# Changing a minibinder against SdhE, side chain by side chain

The target is the FAD assembly factor SdhE from Gammaproteobacteria.

Target sequence: MSDDATLRRLQWRCRRGMKELDQLLCRFLEQRWADAEADERQHFESLLACEDDQLWRWFLGREAVTDPEHRAIVERILELA

Starting minibinder: PTFIEDLMEINEEFTPDSLIFTAVMLVKVLERKHRRDPGNPRIAAMLARAQRILRRIERNGTKGPERLQRDLRAALEAVHAFEEAERQ

The predicted pose of the binder on its target:
């Protein structure tokens, strides 16, 4: 019921001040969120709780993603590219 | 805008992080295209070009950033043209 409110809140959280991260995160919301299953949505929200430096290292492949739920959503975001 | 168009904009920011991000993501995009169409010589050539740029960054960091940005811009323009042709 609050999909619009939820989406607006998530859009706010995707704007982290690094254009590089913002582009990857916002593209997921724009292109996948509406059709994503509940678990994928939950994984994305969990990813948004991570620090910017951590997200940067994961997306650039500088650090392996050991948590399977974070790994799944990171790989999904990169595949949308 | 497409992801390649986003990368073109990010490359123009001309910072070390933007250059590194652009190179890494361009290789990832092209690796995916290559997996989906492995016999396509245009994709293979674009991927090899992007990989050479990324290897320069891995060896030298972002030294020579003006040349690096220029080389990335040219590589991105080739991929953008390829994607435009696919939409015809």
């Amino acid at each position: 019921m609050s999909d619009d409110a939820t989406l607006r809140r998530l859009q706010w959280r995707c704007r982290r001040g690094m254009k590089e991260l913002d582009q990857l995160l916002c593209r997921f919301l724009e292109q996948r969120w509406a059709d994503a299953e509940a678990d994928e949505r939950q994984h994305f929200e969990s990813l948004l709780a991570c620090e910017d430096d951590q997200l940067w290292r994961w997306f650039l492949g500088r650090e392996a993603v050991t948590d399977p739920e974070h790994r799944a959503i990171v790989e999904r975001i990169l595949e949308l590219a | 805008p497409t992801f390649i168009e986003d990368l073109m904009e990010i490359n123009e920011e001309f910072t070390p992080d933007s250059l590194i991000f652009t190179a890494v993501m361009l290789v990832k995009v092209l690796e995916r295209k290559h997996r989906r169409d492995p016999g396509n010589p245009r994709i293979a050539a674009m991927l090899a070009r992007a990989q050479r740029i990324l290897r320069r960054i891995e060896r030298n960091g972002t030294k020579g950033p003006e040349r690096l940005q220029r080389d990335l811009r040219a590589a991105l323009e080739a991929v953008h043209a390829f994607e435009e042709a696919e939409r015809q």

The structures and outcomes described here are all computed predictions, and none has been tested by experiment.

## Trial 1: I20F

As a result of I20F, predicted affinity for the target fell. Ile20, in the binder's second helix, had only grazed the target's Leu60 and Arg62. Phenylalanine may have been too bulky for this spot, although the variant could not be placed reliably enough to tell. The starting sequence remained the working design.

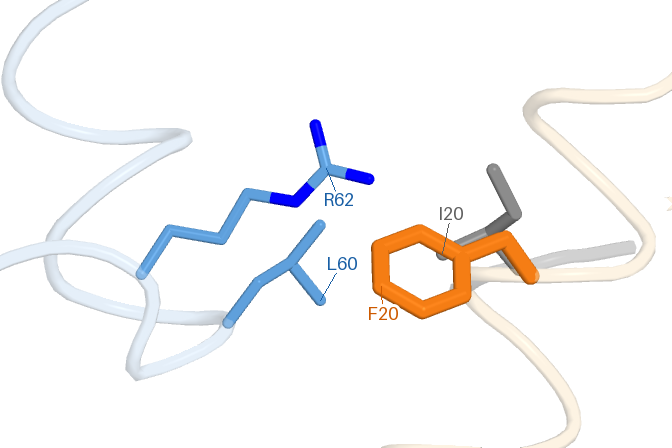
I20F near the target's Leu60 and Arg62, with the old side chain in gray, the new one in orange and target residues in blue. Dashes in these pictures mark polar contacts in a single prediction; the text goes by what most predictions agree on, which may be fewer bonds.

## Trial 2: R32F

R32F, compared with the working design, was predicted to reduce affinity. Arg32, further along the second helix, had donated hydrogen bonds to the target's backbone at Leu78 and Ala81. A phenyl ring has no such donors, which probably explains the decline. The variant's binding position was uncertain, and the arginine stayed.

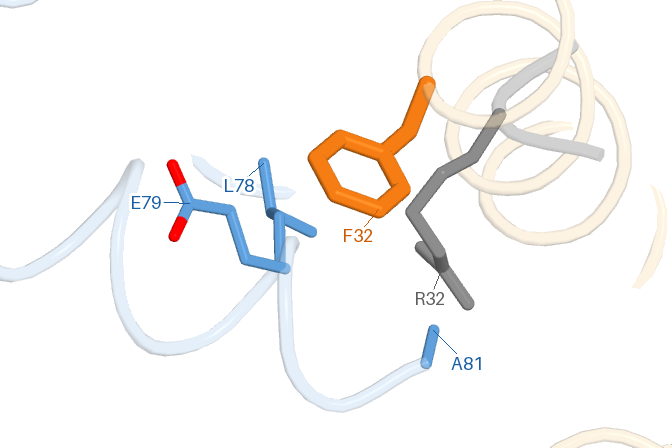
R32F beside the target's Leu78, Glu79 and Ala81.

## Trial 3: E13V and F21H

The modelling gave reason to expect that E13V with F21H would weaken binding. Glu13, in the binder's first helix, had formed a salt bridge with the target's Lys19, while Phe21, in the second, lay against the target's Glu20, Leu24 and Trp56. Valine has no charge, and histidine is smaller and more polar than phenylalanine. Either could have unsettled the complex, and neither was kept.

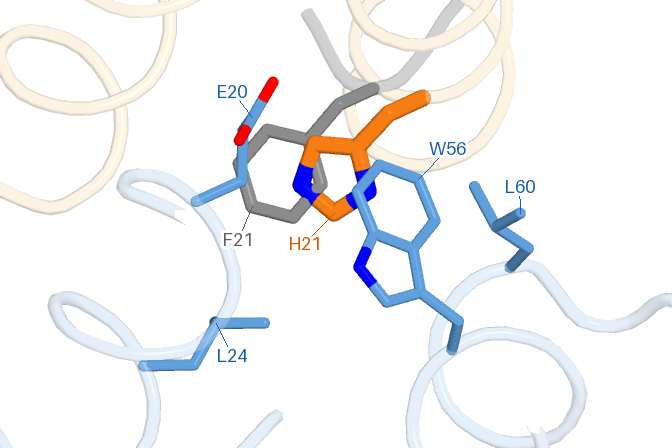
F21H among the target's Glu20, Leu24, Trp56 and Leu60.

## Trial 4: D6H

The binder with D6H roughly matched the working design in predicted affinity. Asp6, in the first helix, had rested against the target's Gln23 and made a salt bridge with its Arg27. Histidine stayed against Gln23 and gained a hydrogen bond to it, but the salt bridge disappeared, as did a backbone hydrogen bond from the binder's Pro1 to Arg27. Gain and losses apparently balanced, and Asp6 was retained.

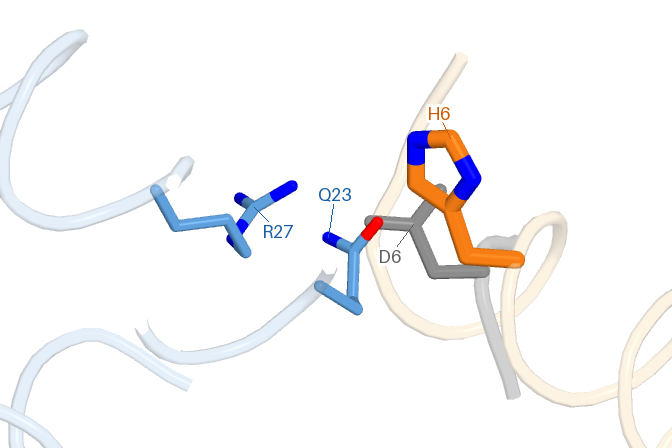
D6H with the target's Gln23 and Arg27.

## Trial 5: F3D and E13W

With F3D and E13W together, some predicted affinity was lost. Phe3, early in the binder's first helix, had nestled against the target's Leu24, Arg27 and Ala81. Aspartate put a charge where that nonpolar ring had been, while tryptophan removed the charge that paired with the target's Lys19. No dependable complex emerged, and the blame could lie with either. Both were discarded.

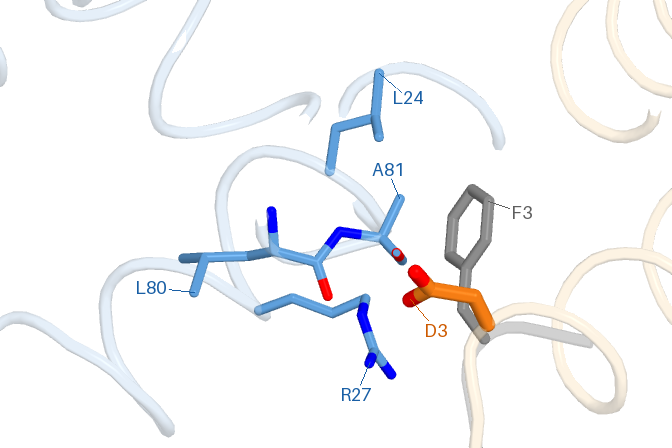
F3D, overlaid on the working design's pose, with the target's Leu24, Arg27, Leu80 and Ala81.

## Trial 6: M25T

Relative to the working design, M25T was predicted to lower affinity. Met25, in the second helix, had leaned against the target's Leu78, a good partner for its long, flexible, nonpolar side chain. Threonine is shorter and more polar, so it may have failed to reach, though its placement was uncertain. Methionine stayed.

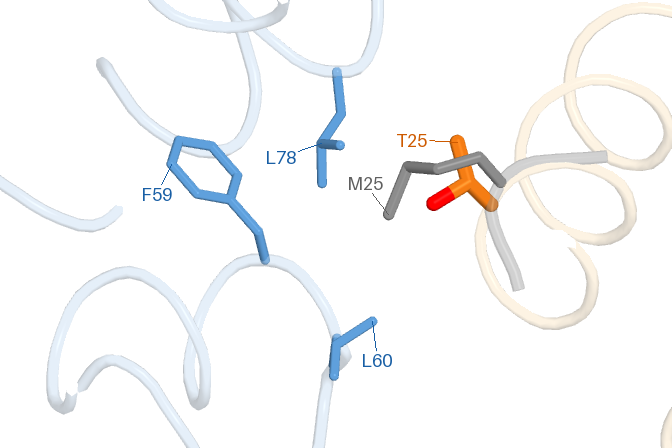
M25T near the target's Phe59, Leu60 and Leu78.

## Trial 7: F3V

There was reason to expect weaker binding from F3V. Valine kept the binder's position 3 nonpolar, but it is much smaller than the ring that had spanned the target's Leu24, Arg27 and Ala81. The predicted complex was unreliable, and the result suggests that hydrophobicity alone was not enough here. The change was dropped.

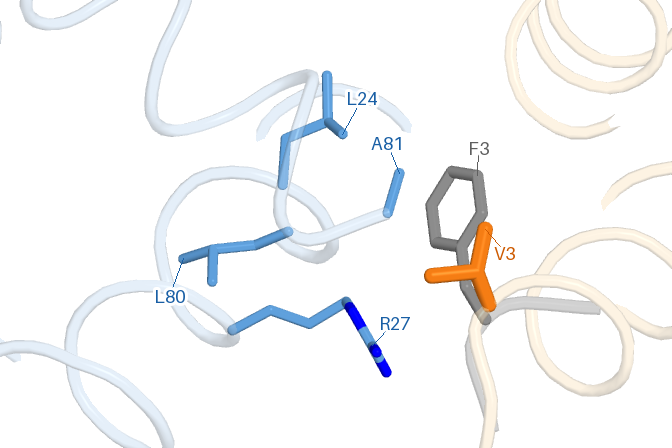
F3V, laid onto the working design's pose, beside the target's Leu24, Arg27, Leu80 and Ala81.

## Trial 8: F3Y

The binder with F3Y underperformed the working design in the predictions. Tyrosine preserves the ring of the binder's Phe3 and adds only a hydroxyl. That group may have lacked room or a hydrogen-bonding partner near the target's Leu24 and Ala81, but there was no trustworthy structure to check. Phe3 was kept.

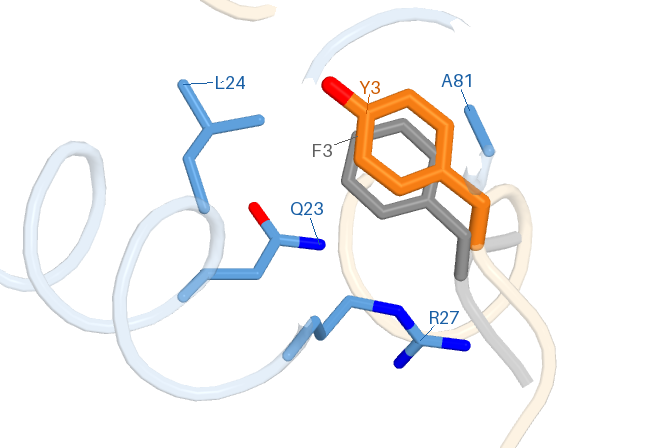
F3Y with the target's Gln23, Leu24, Arg27 and Ala81.

## Trial 9: E13K and V24I

As a result of E13K and V24I, computed affinity declined. Lysine reversed the charge at the binder's position 13, inviting repulsion from the target's Lys19. Isoleucine added a carbon to Val24, which had touched the target's Leu60 from the second helix. Repulsion is a tempting explanation, but crowding could also have contributed to this poorly defined complex. Neither change was adopted.

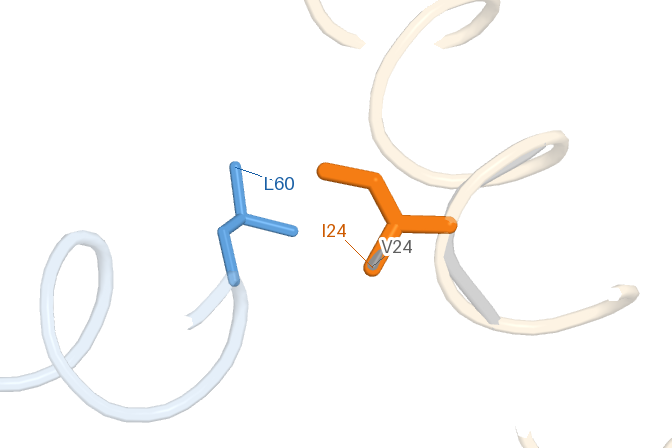
V24I, superimposed on the working design's pose, next to the target's Leu60.

## Trial 10: F3I

F3I was predicted to reduce affinity compared with the working design, and it too was set aside. Isoleucine is larger than valine but still branched, with no flat face to offer the target's Leu24, Arg27 and Ala81. Its position could not be pinned down. Taken together, the variants at the binder's position 3 suggested a site that suits phenylalanine's particular size, shape and nonpolar edge.

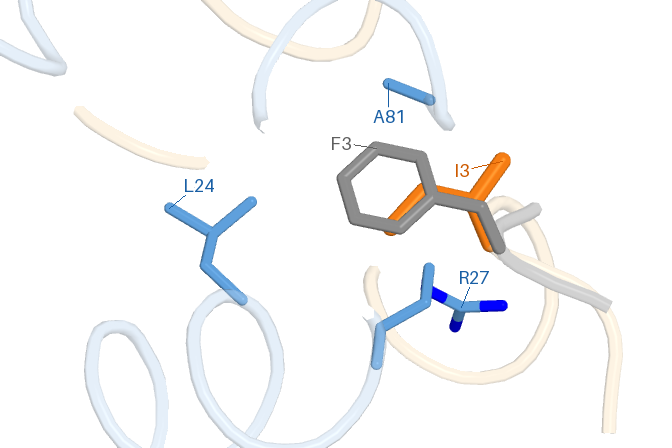
F3I facing the target's Leu24, Arg27 and Ala81.

## Trial 11: S18N and R32W

There was reason to expect that S18N with R32W would make binding far weaker. Ser18, early in the binder's second helix, had hydrogen-bonded to the target's Glu20, and the longer asparagine may not have reproduced that geometry. Tryptophan, meanwhile, is a poor substitute for the arginine that reached the target's backbone at Leu78 and Ala81. The complex was left in doubt, as was each change's share of the loss, and both were rejected.

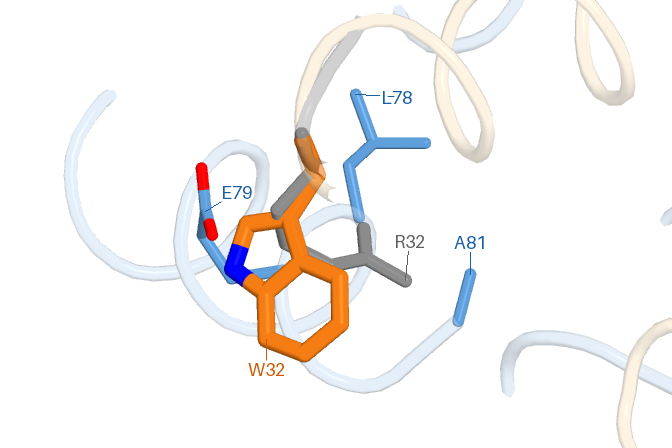
R32W, overlaid on the working design's pose, near the target's Leu78, Glu79 and Ala81.

## Trial 12: I10T and D17E

The binder with I10T and D17E fell short of the working design in predicted affinity. Ile10, in the first helix, had lain against the target's Glu20 and Gln23, and threonine offers less nonpolar surface. Asp17, in the second, had sat against the target's Trp56, and glutamate pushes the same charge further out. With no clear placement for the variant, either remained a possible cause. Neither was carried forward.

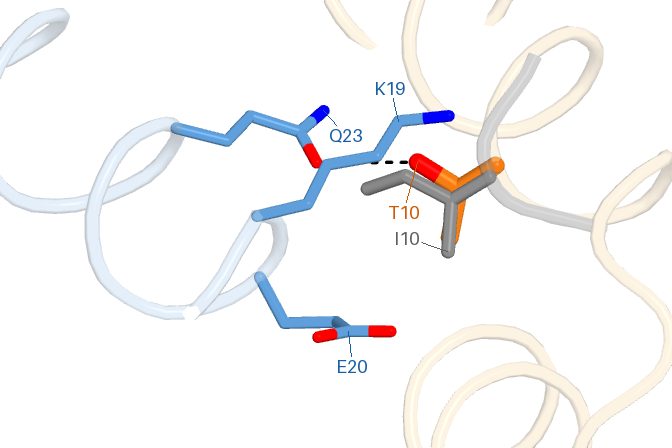
I10T alongside the target's Lys19, Glu20 and Gln23.

## Trial 13: V29M

With V29M, predicted affinity was essentially neither gained nor lost. Val29, in the binder's second helix, had just brushed Ala81, the last residue of the target chain. Methionine made no consistent contact with the target, so extra nonpolar length seemed to buy nothing, and there had been little to lose. The working design was unchanged.

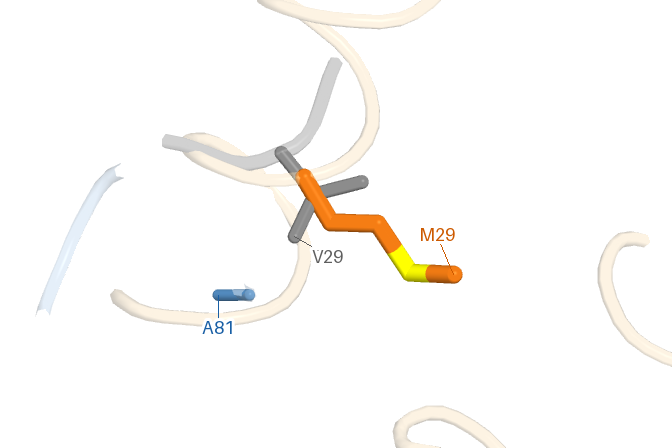
V29M near the target's Ala81.

## Trial 14: F3Y and E13N

Compared with the working design, F3Y with E13N was predicted to reduce affinity. Tyrosine again added a hydroxyl to the binder's ring beside the target's Leu24, and neutral asparagine could not form a salt bridge with the target's Lys19. The binding position was unresolved. Because F3Y had already fared worse alone, the result said little about E13N. Both were dropped.

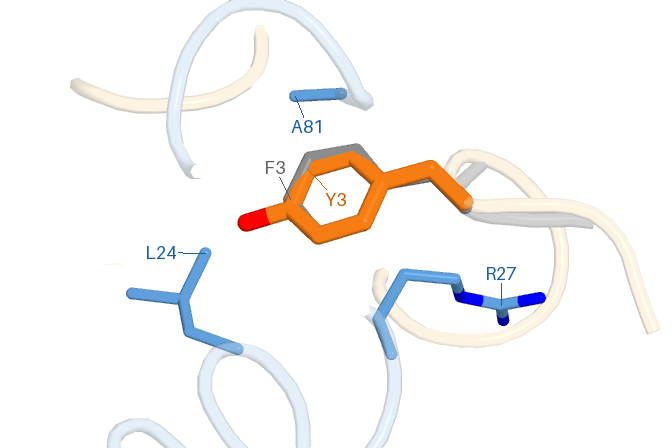
F3Y beside the target's Leu24, Arg27 and Ala81.

## Trial 15: V29R

The modelling gave reason to expect that V29R would make binding much stronger. Where the binder's valine had only skimmed the target's Ala81, arginine lay against it and donated a hydrogen bond to its backbone. Methionine had offered length without benefit, so the likely advantage was length combined with a positively charged, hydrogen-bonding tip. V29R became part of the working design.

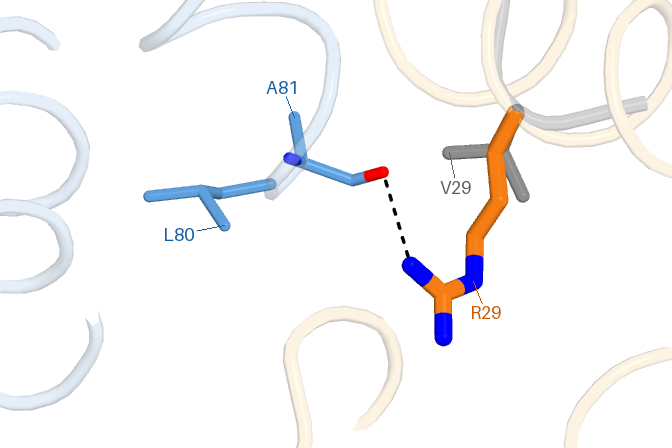
V29R with the target's Leu80 and Ala81.

## Trial 16: D17L

The binder with D17L was predicted to bind far more weakly than the new working design. Its Asp17 had rested against the target's Trp56, and leucine might seem a natural partner for that ring, yet no reliable complex was found. The contacts do not explain so large a drop. One possibility is that aspartate's short, polar side chain helped stabilize the start of the second helix. It was retained.

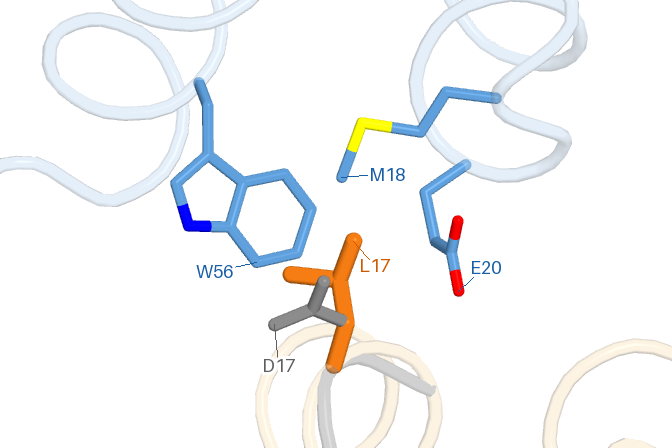
D17L, laid onto the working design's pose, with the target's Met18, Glu20 and Trp56.

## Trial 17: I20V and L68N

As a result of I20V and L68N, predicted affinity rose. At the binder's position 20, isoleucine's glancing contacts with the target's Leu60 and Arg62 gave way to valine sitting against the target's Trp56. Position 68, in the binder's fourth helix, had no lasting target contact as either leucine or asparagine.

A smaller residue at position 20 may let the helix settle more snugly, which would also fit the earlier result with phenylalanine. Neither change was tried alone, however, so an indirect effect of L68N remained possible. Both joined the working design.

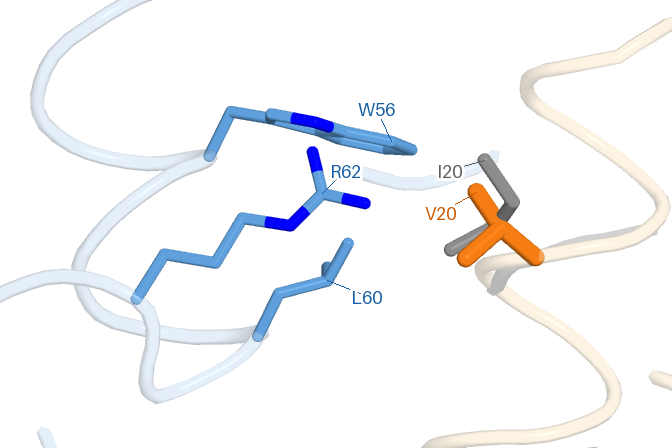
I20V among the target's Trp56, Leu60 and Arg62.

## Trial 18: K28R

K28R, compared with the working design, was predicted to enhance affinity. In that design, Lys28 of the second helix only lightly touched the target's Phe59 and Leu78. Arginine made fuller contact with Leu78, perhaps because its flat guanidinium group offers more surface at the same charge. The gain came even though the binder's Met25 lost contact with Phe59 and its Arg32 lost the hydrogen bond to the Leu78 backbone. K28R was kept.

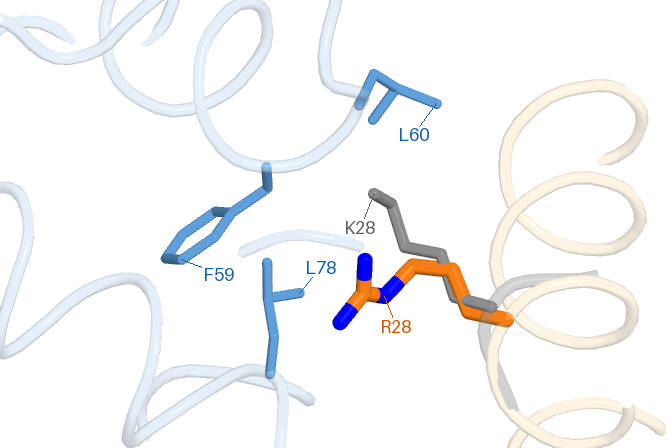
K28R near the target's Phe59, Leu60 and Leu78.

## The resulting design

The best design overall carried I20V, K28R, V29R and L68N. It was predicted to bind far better than the starting minibinder, with a confidently modelled interface.

Final sequence: PTFIEDLMEINEEFTPDSLVFTAVMLVRRLERKHRRDPGNPRIAAMLARAQRILRRIERNGTKGPERNQRDLRAALEAVHAFEEAERQ

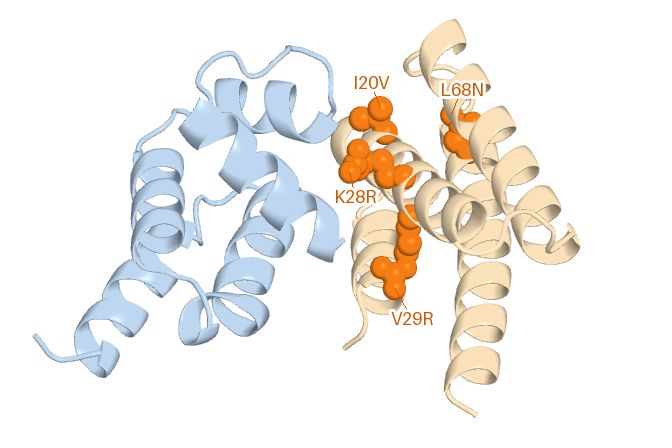
The whole final complex, with the target in pale blue, the binder in pale orange and the side chains that differ from the start as orange spheres.

## What SdhE wants from a binder

The predictions favor a nonpolar center, with the binder's Phe3 against the target's Leu24, Arg27 and Ala81, Phe21 against Leu24 and Trp56, Val24 against Leu60, and Met25 against Leu78. They also favor a compact residue at position 20, near Trp56, although valine was only assessed alongside L68N.

Around that center, the modelled binder presents Asp6 to the target's Arg27 and Gln23, Glu9 and Glu13 to Lys19, and the Ser18 hydroxyl to Glu20. Its Ile10 covers Lys19, Glu20 and Gln23, and its Asp17 sits by Met18 and Trp56. Position 6 tolerated histidine, while positions 10, 13, 18, 21 and 24 were only changed in pairs, so their individual needs are less certain.

At the end of the target chain, the predictions favor arginines: Arg28 against the target's Leu78, with Arg29 and Arg32 hydrogen-bonding to the Ala81 backbone. They argue against smaller or more polar replacements for Phe3, leucine at position 17, a bulky ring at 20, threonine at 25 and an aromatic side chain at 32.